# Changing a minibinder against a restriction endonuclease domain

The target is a restriction endonuclease domain-containing protein from Alphaproteobacteria, possibly just one domain of it. Its binding site combines a strand near the start of the chain, a hydrophobic patch and an arginine-bearing loop near the end.

Target sequence: MSDPVLIVEILSPSNAAETWANVWAYTTIPSVREIVVLRTVSIGAELLRRRADGSWPRTPEAIEAGNLVLESIGFQAPLAALYRTTRLAGRSGAAGG

Starting binder, 63 residues: QSLRSLLIFIIRVPKEEEGEEEEEENREKERLARSVAEVFREQNPDYRVVYVEGDVIIFRRLP

Computed backbone of the complex, before any changes:
Amino acid sequence: MSDPVLIVEILSPSNAAETWANVWAYTTIPSVREIVVLRTVSIGAELLRRRADGSWPRTPEAIEAGNLVLESIGFQAPLAALYRTTRLAGRSGAAGG
Amino acid sequence: QSLRSLLIFIIRVPKEEEGEEEEEENREKERLARSVAEVFREQNPDYRVVYVEGDVIIFRRLP
Repeated sequence: MSDPVLIVEILSPSNAAETWANVWAYTTIPSVREIVVLRTVSIGAELLRRRADGSWPRTPEAIEAGNLVLESIGFQAPLAALYRTTRLAGRSGAAGG
Repeated sequence: QSLRSLLIFIIRVPKEEEGEEEEEENREKERLARSVAEVFREQNPDYRVVYVEGDVIIFRRLP
């Protein structure tokens, strides 16, 4: 079995409770340093990052604009870039006034 | 020397059994999964997809 450092979950409306149950189970895997949940109905992510003391935040950080930073793999990019081939591409910052 | 660091990229694509809107949502989940994998690879050229099974894609750091 592999020792993951990052787990990405893709959230759908019909499986949100199951997805979050899985996310909390992932926090028990010793190798995991970050878990990110990506929304499908809008551009957005929920990020959990393991603290230096090994504990996990009880609430994910919601990221809806700007950069997504995943320190475990040295990744940094605009969150919207992850959606560039989806139908959500071009909606970033397009919400009316 | 290579460091064996395995990245597990778990993509959940629930199977919806209702008509064309359901199939469209599944395609959007797959597009998002592919887009994420592509962007990760662009930023982390040392990582490659080494395993794909069902709703799981695994990236591994290459030396």

The binder's first strand pairs with the target's strand at Val8, while its second helix lies across target Ile10, Phe75 and Leu82 and reaches the loop from Arg84 to Arg87. All structures and binding effects here are computed, not measured. Each step changes the incumbent, the best design so far. Residues belong to the binder unless identified as the target's.

## Step 1: Val36 to Tyr

Q: What does a large ring at helix position 36 do?

A: The design ranks about the same, and the incumbent stays. Valine touches target Leu82; tyrosine also reaches target Val8, Leu38, Leu70 and Phe75. Phe40, however, loses target Leu6 and Val8, so the ring may simply redistribute the packing.

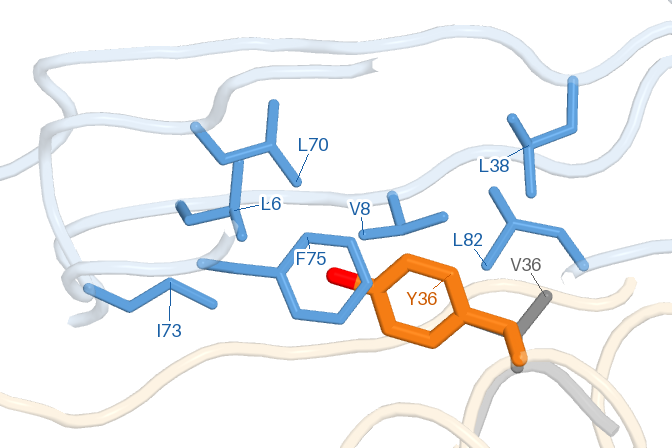
Val36 to Tyr near target Val8, Phe75 and Leu82, with the old side chain gray, the new one orange and the target's residues blue. The close-ups each come from a single predicted structure, whose polar contacts are dashed; some don't hold up in repeat predictions, and the text doesn't count them.

## Step 2: Arg31 to Ala and Val39 to Met

Q: How does this pair of helix changes fare?

A: Predicted affinity holds level, so neither is kept. Ala31 still meets target Thr86, and its backbone hydrogen-bonds to target Thr85. Met39 adds target Ala81 to valine's partners, target Phe75 and Leu82.

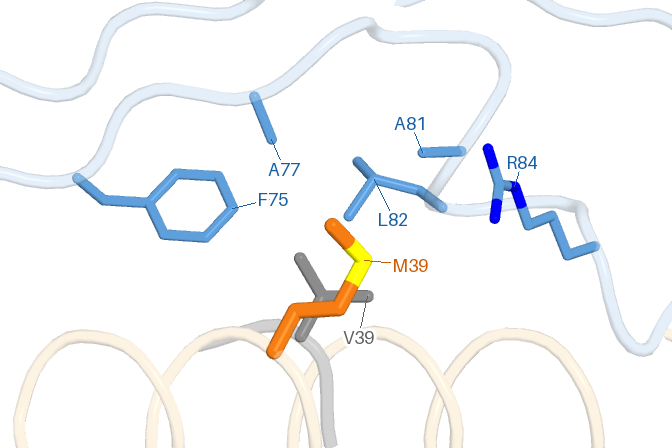
Val39 to Met beside target Phe75, Ala81 and Leu82.

## Step 3: Ser5 to Asn

Q: Does swapping polar residues in the first helix matter?

A: The ranking barely moves, and serine stays. Neither side chain makes lasting contact with the target.

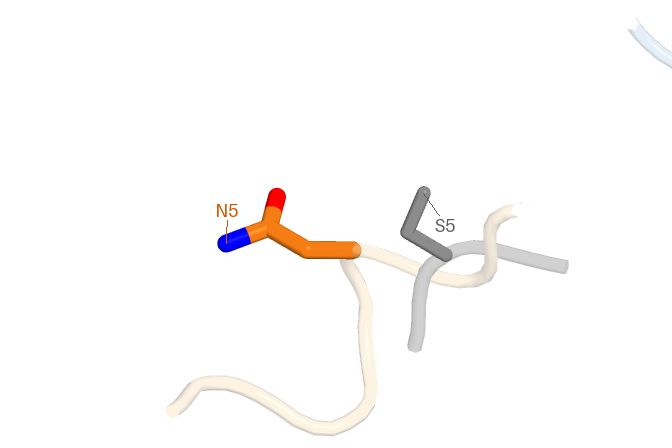
Ser5 to Asn, with the old binder overlaid on the new pose and no target residue close enough to draw.

## Step 4: Leu6 to His and Lys29 to His

Q: What follows from a histidine in each helix?

A: The complex is predicted to be about as stable, and the incumbent stands. Position 6 stays off the interface. His29 preserves lysine's contact with target Ile10 and its hydrogen bond to target Ser12, which may explain the tie.

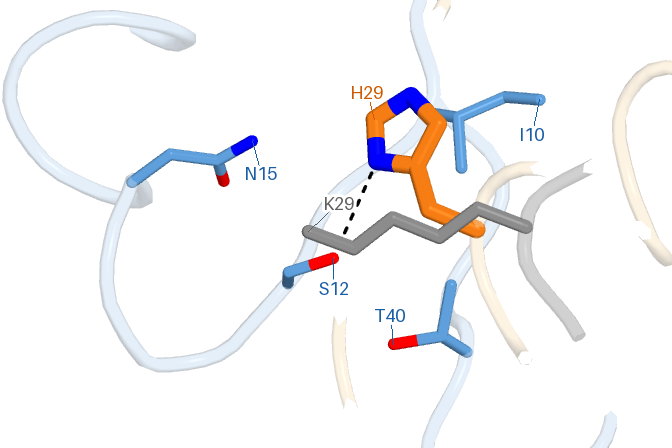
Lys29 to His near target Ile10 and Ser12.

## Step 5: Leu6 to Ser

Q: What if position 6 becomes small and polar?

A: Predicted binding is essentially unchanged, so leucine remains. Neither residue engages the target consistently, and Lys29 loses its hydrogen bond to target Ser12 at no evident cost.

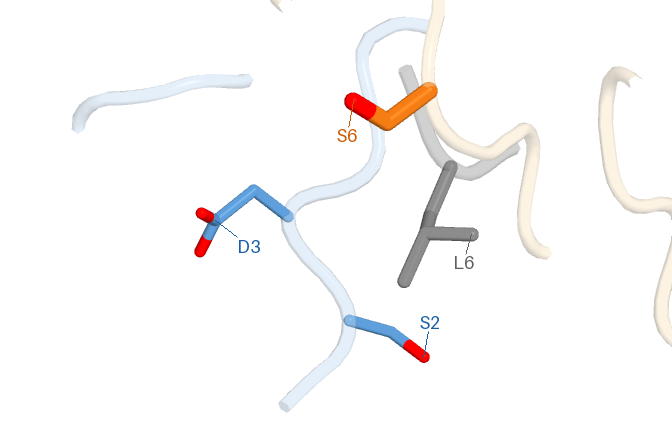
Leu6 to Ser with target Ser2 and Asp3.

## Step 6: Leu6 to Ala and Glu16 to Asp

Q: What does shortening these side chains do?

A: The pair ranks alongside the incumbent and is dropped. Neither position holds onto the target before or after.

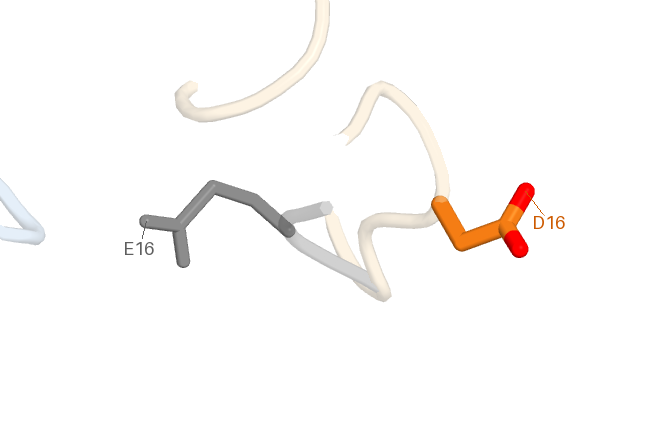
Glu16 to Asp, with the old binder overlaid on the new pose and no target residue within drawing range.

## Step 7: Glu38 to Asp

Q: How does a shorter acid at position 38 compare?

A: Predicted affinity is much the same, and glutamate stays. Its salt bridge to target Arg84 dwindles to a glancing contact with aspartate, suggesting that the bridge contributes little.

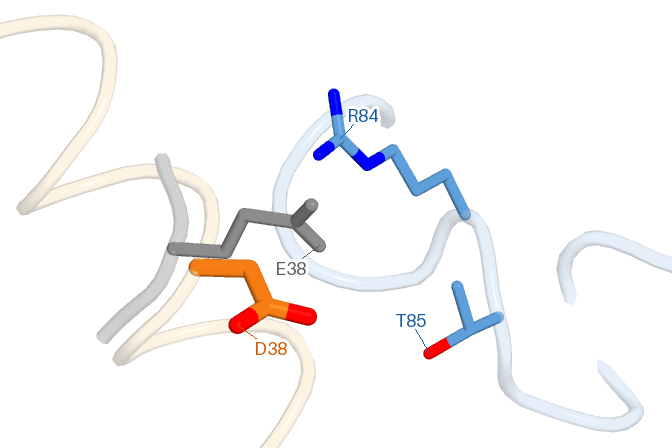
Glu38 to Asp beside target Arg84 and Thr85.

## Step 8: Arg31 to Asn

Q: What happens with a short amide at position 31?

A: This ties with the incumbent and is set aside. Arginine rests against target Thr86, whereas asparagine only brushes target Thr85 and Thr86. That packing seems dispensable.

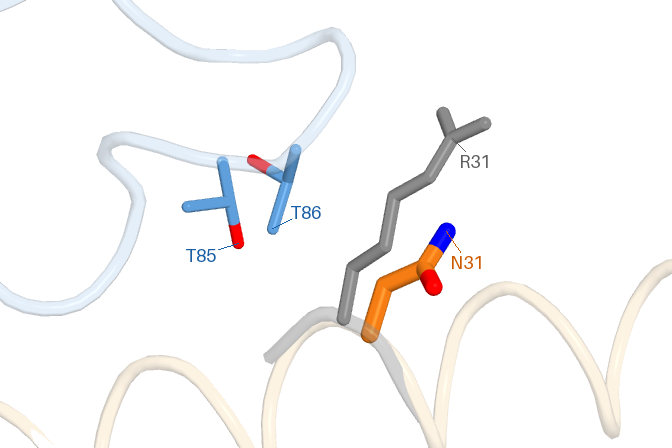
Arg31 to Asn near target Thr85 and Thr86.

## Step 9: Gln43 to Tyr

Q: How does an aromatic fare at the helix's end?

A: It is predicted to bind about as tightly, so glutamine remains. Tyrosine keeps the contact with target Phe75 and trades a hydrogen bond to the backbone of target Gln76 for packing against target Ala77, apparently an even exchange.

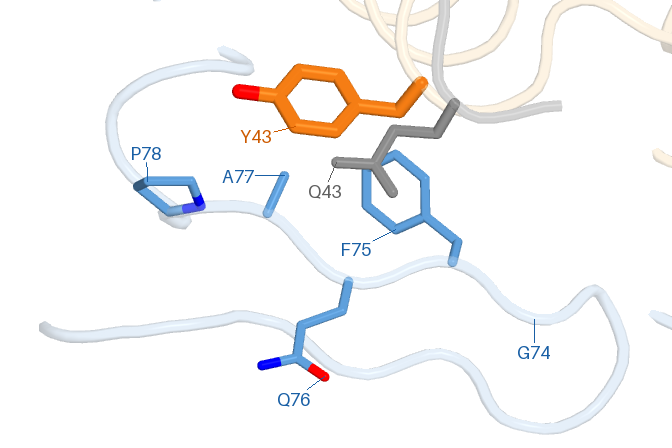
Gln43 to Tyr beside target Phe75, Gln76 and Ala77.

## Step 10: Ile10 to Phe

Q: What does a ring in the pairing strand do?

A: The rank holds steady, and isoleucine stays. Phenylalanine retains the backbone pairing with target Val8, extends it to target Leu6 and touches target Pro4. Phe40 loses target Leu6 and Val8, perhaps cancelling the gain.

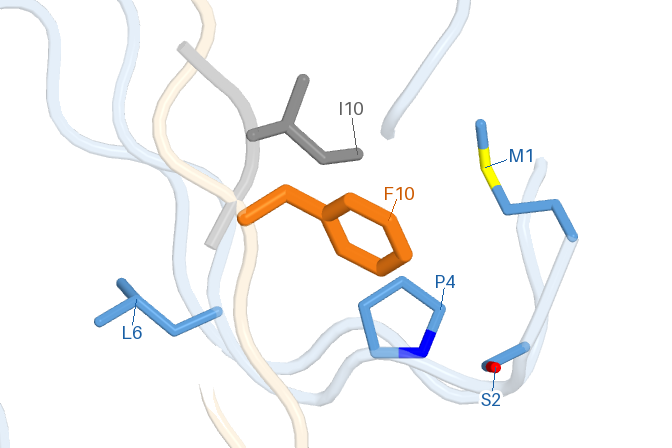
Ile10 to Phe near target Pro4 and Leu6, with the old binder overlaid on the new pose.

## Step 11: Val36 to Ala

Q: What if position 36 shrinks?

A: The design ranks better and becomes the incumbent. Alanine touches target Leu82 just as valine does, but Leu32 now reaches target Leu38 and Thr40, and Ser35 hydrogen-bonds to the backbone of target Thr85. A small side chain may let the helix settle closer, whereas tyrosine's extra contacts may only have paid for its bulk.

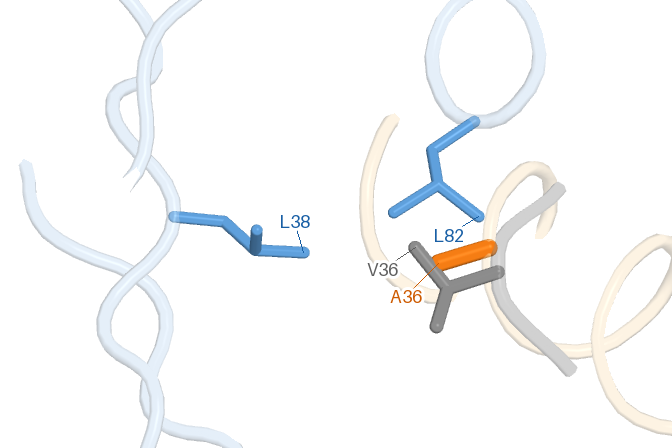
Val36 to Ala beside target Leu38 and Leu82.

## Step 12: Glu38 to Arg and Asn44 to Leu

Q: How do a charge reversal and a hydrophobic loop residue fare together?

A: Predicted affinity increases, and both are carried forward. Glu38 only grazes target Arg84 in the incumbent, while Arg38 hydrogen-bonds to target Thr85. Leu44 gives up asparagine's hydrogen bond to the backbone of target Ile73 and nestles against target Ile73 and Phe75. Covering those nonpolar side chains plausibly helps, but neither change is tested alone.

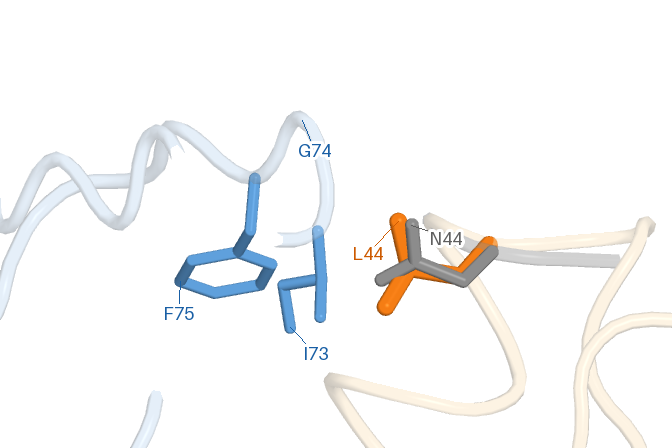
Asn44 to Leu beside target Ile73 and Phe75.

## Step 13: Glu25 to Leu

Q: What does removing this helix acid do?

A: Predicted stability hardly shifts, and glutamate stays. Leucine keeps the contact with target Pro13 but loses target Ser12 and the hydrogen bonds to target Ser14. Water may compete for those bonds, limiting their worth.

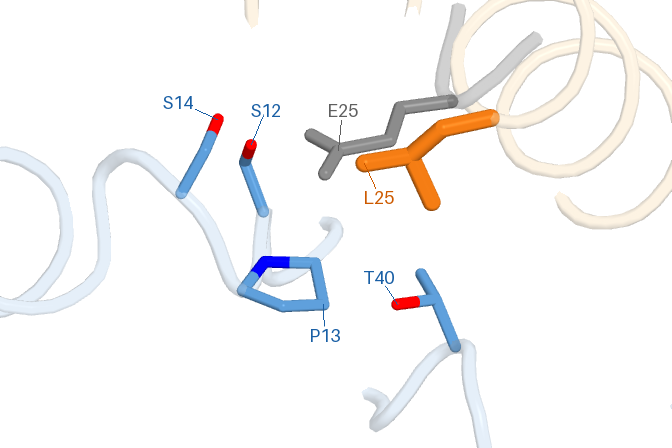
Glu25 to Leu near target Ser12, Pro13 and Ser14.

## Step 14: Pro14 to Asn and Glu28 to Asp

Q: What comes of a loop amide and a shorter helix acid?

A: The pair ranks level with the incumbent and is not adopted. Asn14 hydrogen-bonds to target Glu9, which proline only skims. Asp28 keeps the salt bridge to target Arg87 but loses glutamate's packing there.

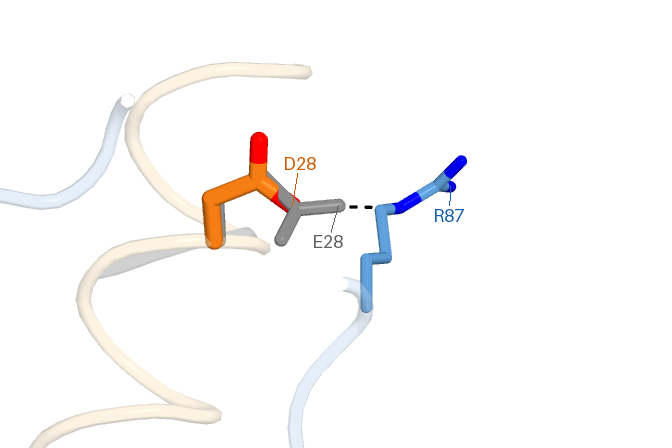
Glu28 to Asp beside target Arg87.

## Step 15: Ala36 to Val and Tyr47 to Asp

Q: How does valine's return combine with an acid in the second strand?

A: The design is predicted to bind more weakly, so the incumbent stands. Val36 still touches target Leu82, but Asp47 loses tyrosine's contact with target Ile73. Undoing step 11 could account for the decline, so the cost of losing Tyr47 is uncertain.

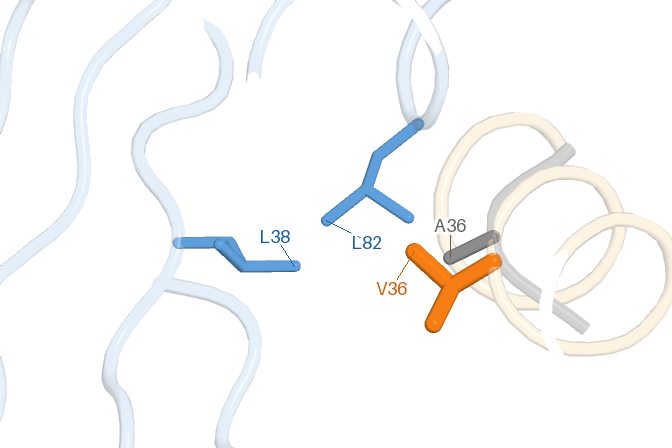
Ala36 to Val beside target Leu38 and Leu82.

## Step 16: Leu44 to Tyr

Q: What does a larger, more polar residue do in this loop?

A: It ranks far worse, and leucine stays. Tyrosine still meets target Ile73 and Phe75 and adds hydrogen bonds to the target backbone from Ile73 to Phe75. Yet Tyr47 loses target Ile73. The ring may crowd out its neighbour, though the contacts alone do not explain so large a drop.

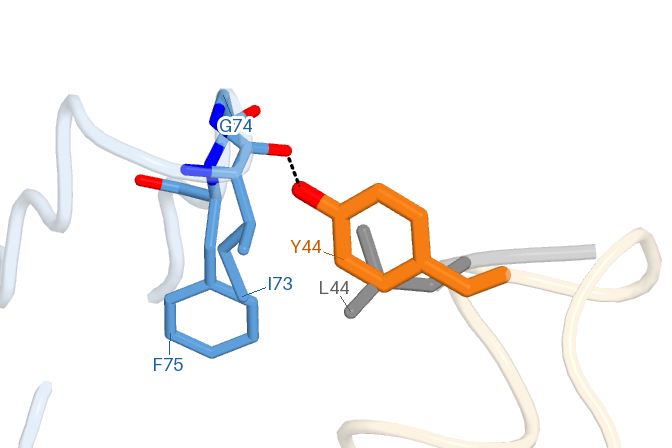
Leu44 to Tyr near target Ile73, Gly74 and Phe75.

## Step 17: Arg12 to Tyr and Tyr47 to Lys

Q: What happens with a change in each of these strands?

A: Together they are predicted to destabilize the complex, and both are discarded. Arg12 pairs through its backbone with target Val8 and Ile10, forms a salt bridge with target Glu9 and hydrogen-bonds to target Tyr26. Tyr12 merely grazes target Ile10, and Lys47 loses target Ile73. Either loss could be responsible.

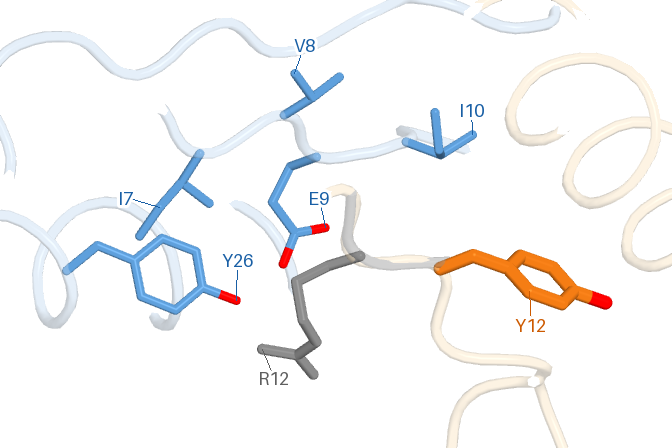
Arg12 to Tyr near target Val8, Glu9, Ile10 and Tyr26.

## Step 18: Arg31 to Gln

Q: Does a neutral residue beside target Arg87 make a difference?

A: Predicted affinity stays about level, and arginine remains. Glutamine removes the close like charges but loosens the packing against target Thr85 and Thr86, and Glu24 loses its salt bridge to target Arg87. These effects may balance.

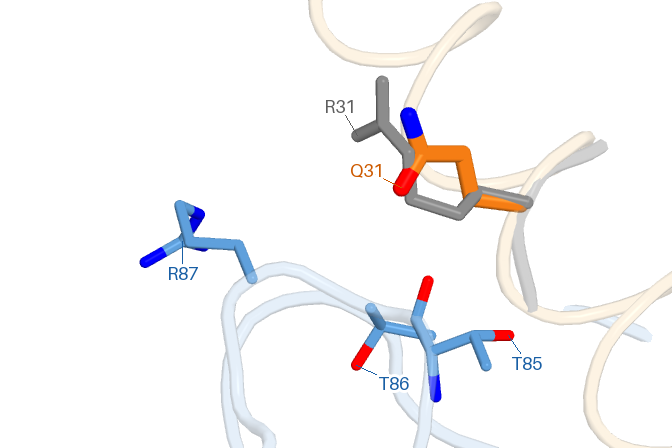
Arg31 to Gln beside target Thr85, Thr86 and Arg87.

## Step 19: Ile8 to Glu

Q: What does an acid do near the start of the target chain?

A: It is predicted to stabilize the complex, giving a new incumbent. Isoleucine leans against target Ser2 and Pro4; glutamate instead hydrogen-bonds to target Ser2, and the backbone pairing with target Val5 survives. A polar side chain may better suit this probably exposed edge.

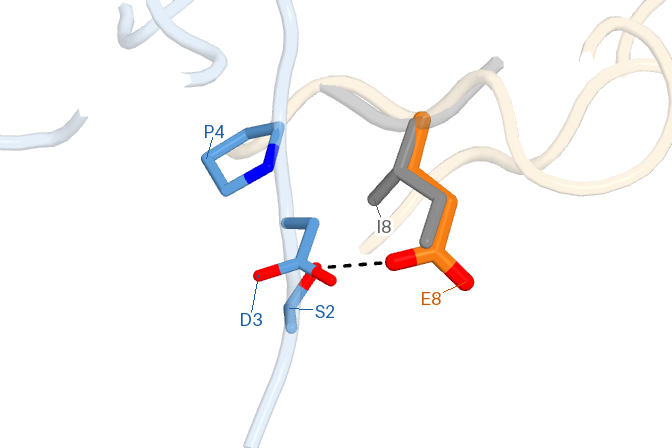
Ile8 to Glu near target Ser2, Asp3 and Pro4.

## The final design

The best design carries Ile8 to Glu, Val36 to Ala, Glu38 to Arg and Asn44 to Leu. It ranks far better than the start, and its interface is predicted with confidence.

Final sequence: QSLRSLLEFIIRVPKEEEGEEEEEENREKERLARSAARVFREQLPDYRVVYVEGDVIIFRRLP

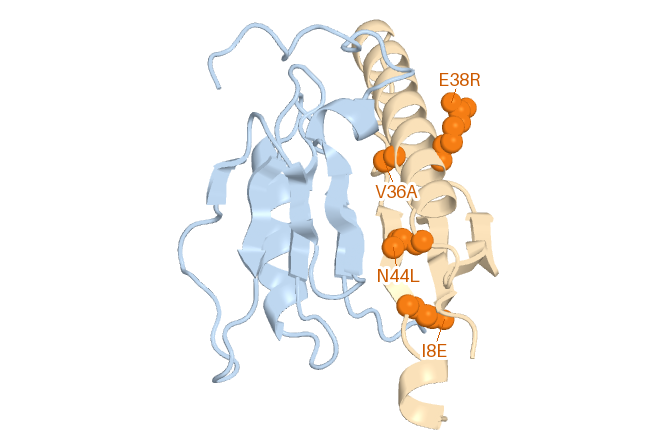
The final complex, with the target pale blue, the binder pale orange and side chains that differ from the start as orange spheres.

## What this target wants from a binder

The predictions favor a strand that pairs with the target's backbone through binder positions 8, 10 and 12, with glutamate at 8 and arginine kept at 12, facing target Glu9.

Along the helix, the modelled interface rests on nonpolar Leu32, Val39 and Phe40, which cover target Ile10, Ile73, Phe75 and Leu82, with small alanine favored at 36. Ser35 hydrogen-bonds to the target's loop, and Glu24, Glu28 and Glu42 meet its arginines. Beyond the helix, Leu44 and Tyr47 share target Ile73. Leu44's predicted benefit is seen only together with Arg38, which ends up near the like charge of target Arg84.

The predictions argue most strongly against tyrosine at 44. They also caution against replacing Arg12 or putting a charge at 47, although those changes are tested only in pairs. Positions 5, 6 and 31 tolerate the substitutions tried, and extra contacts alone do not guarantee tighter predicted binding.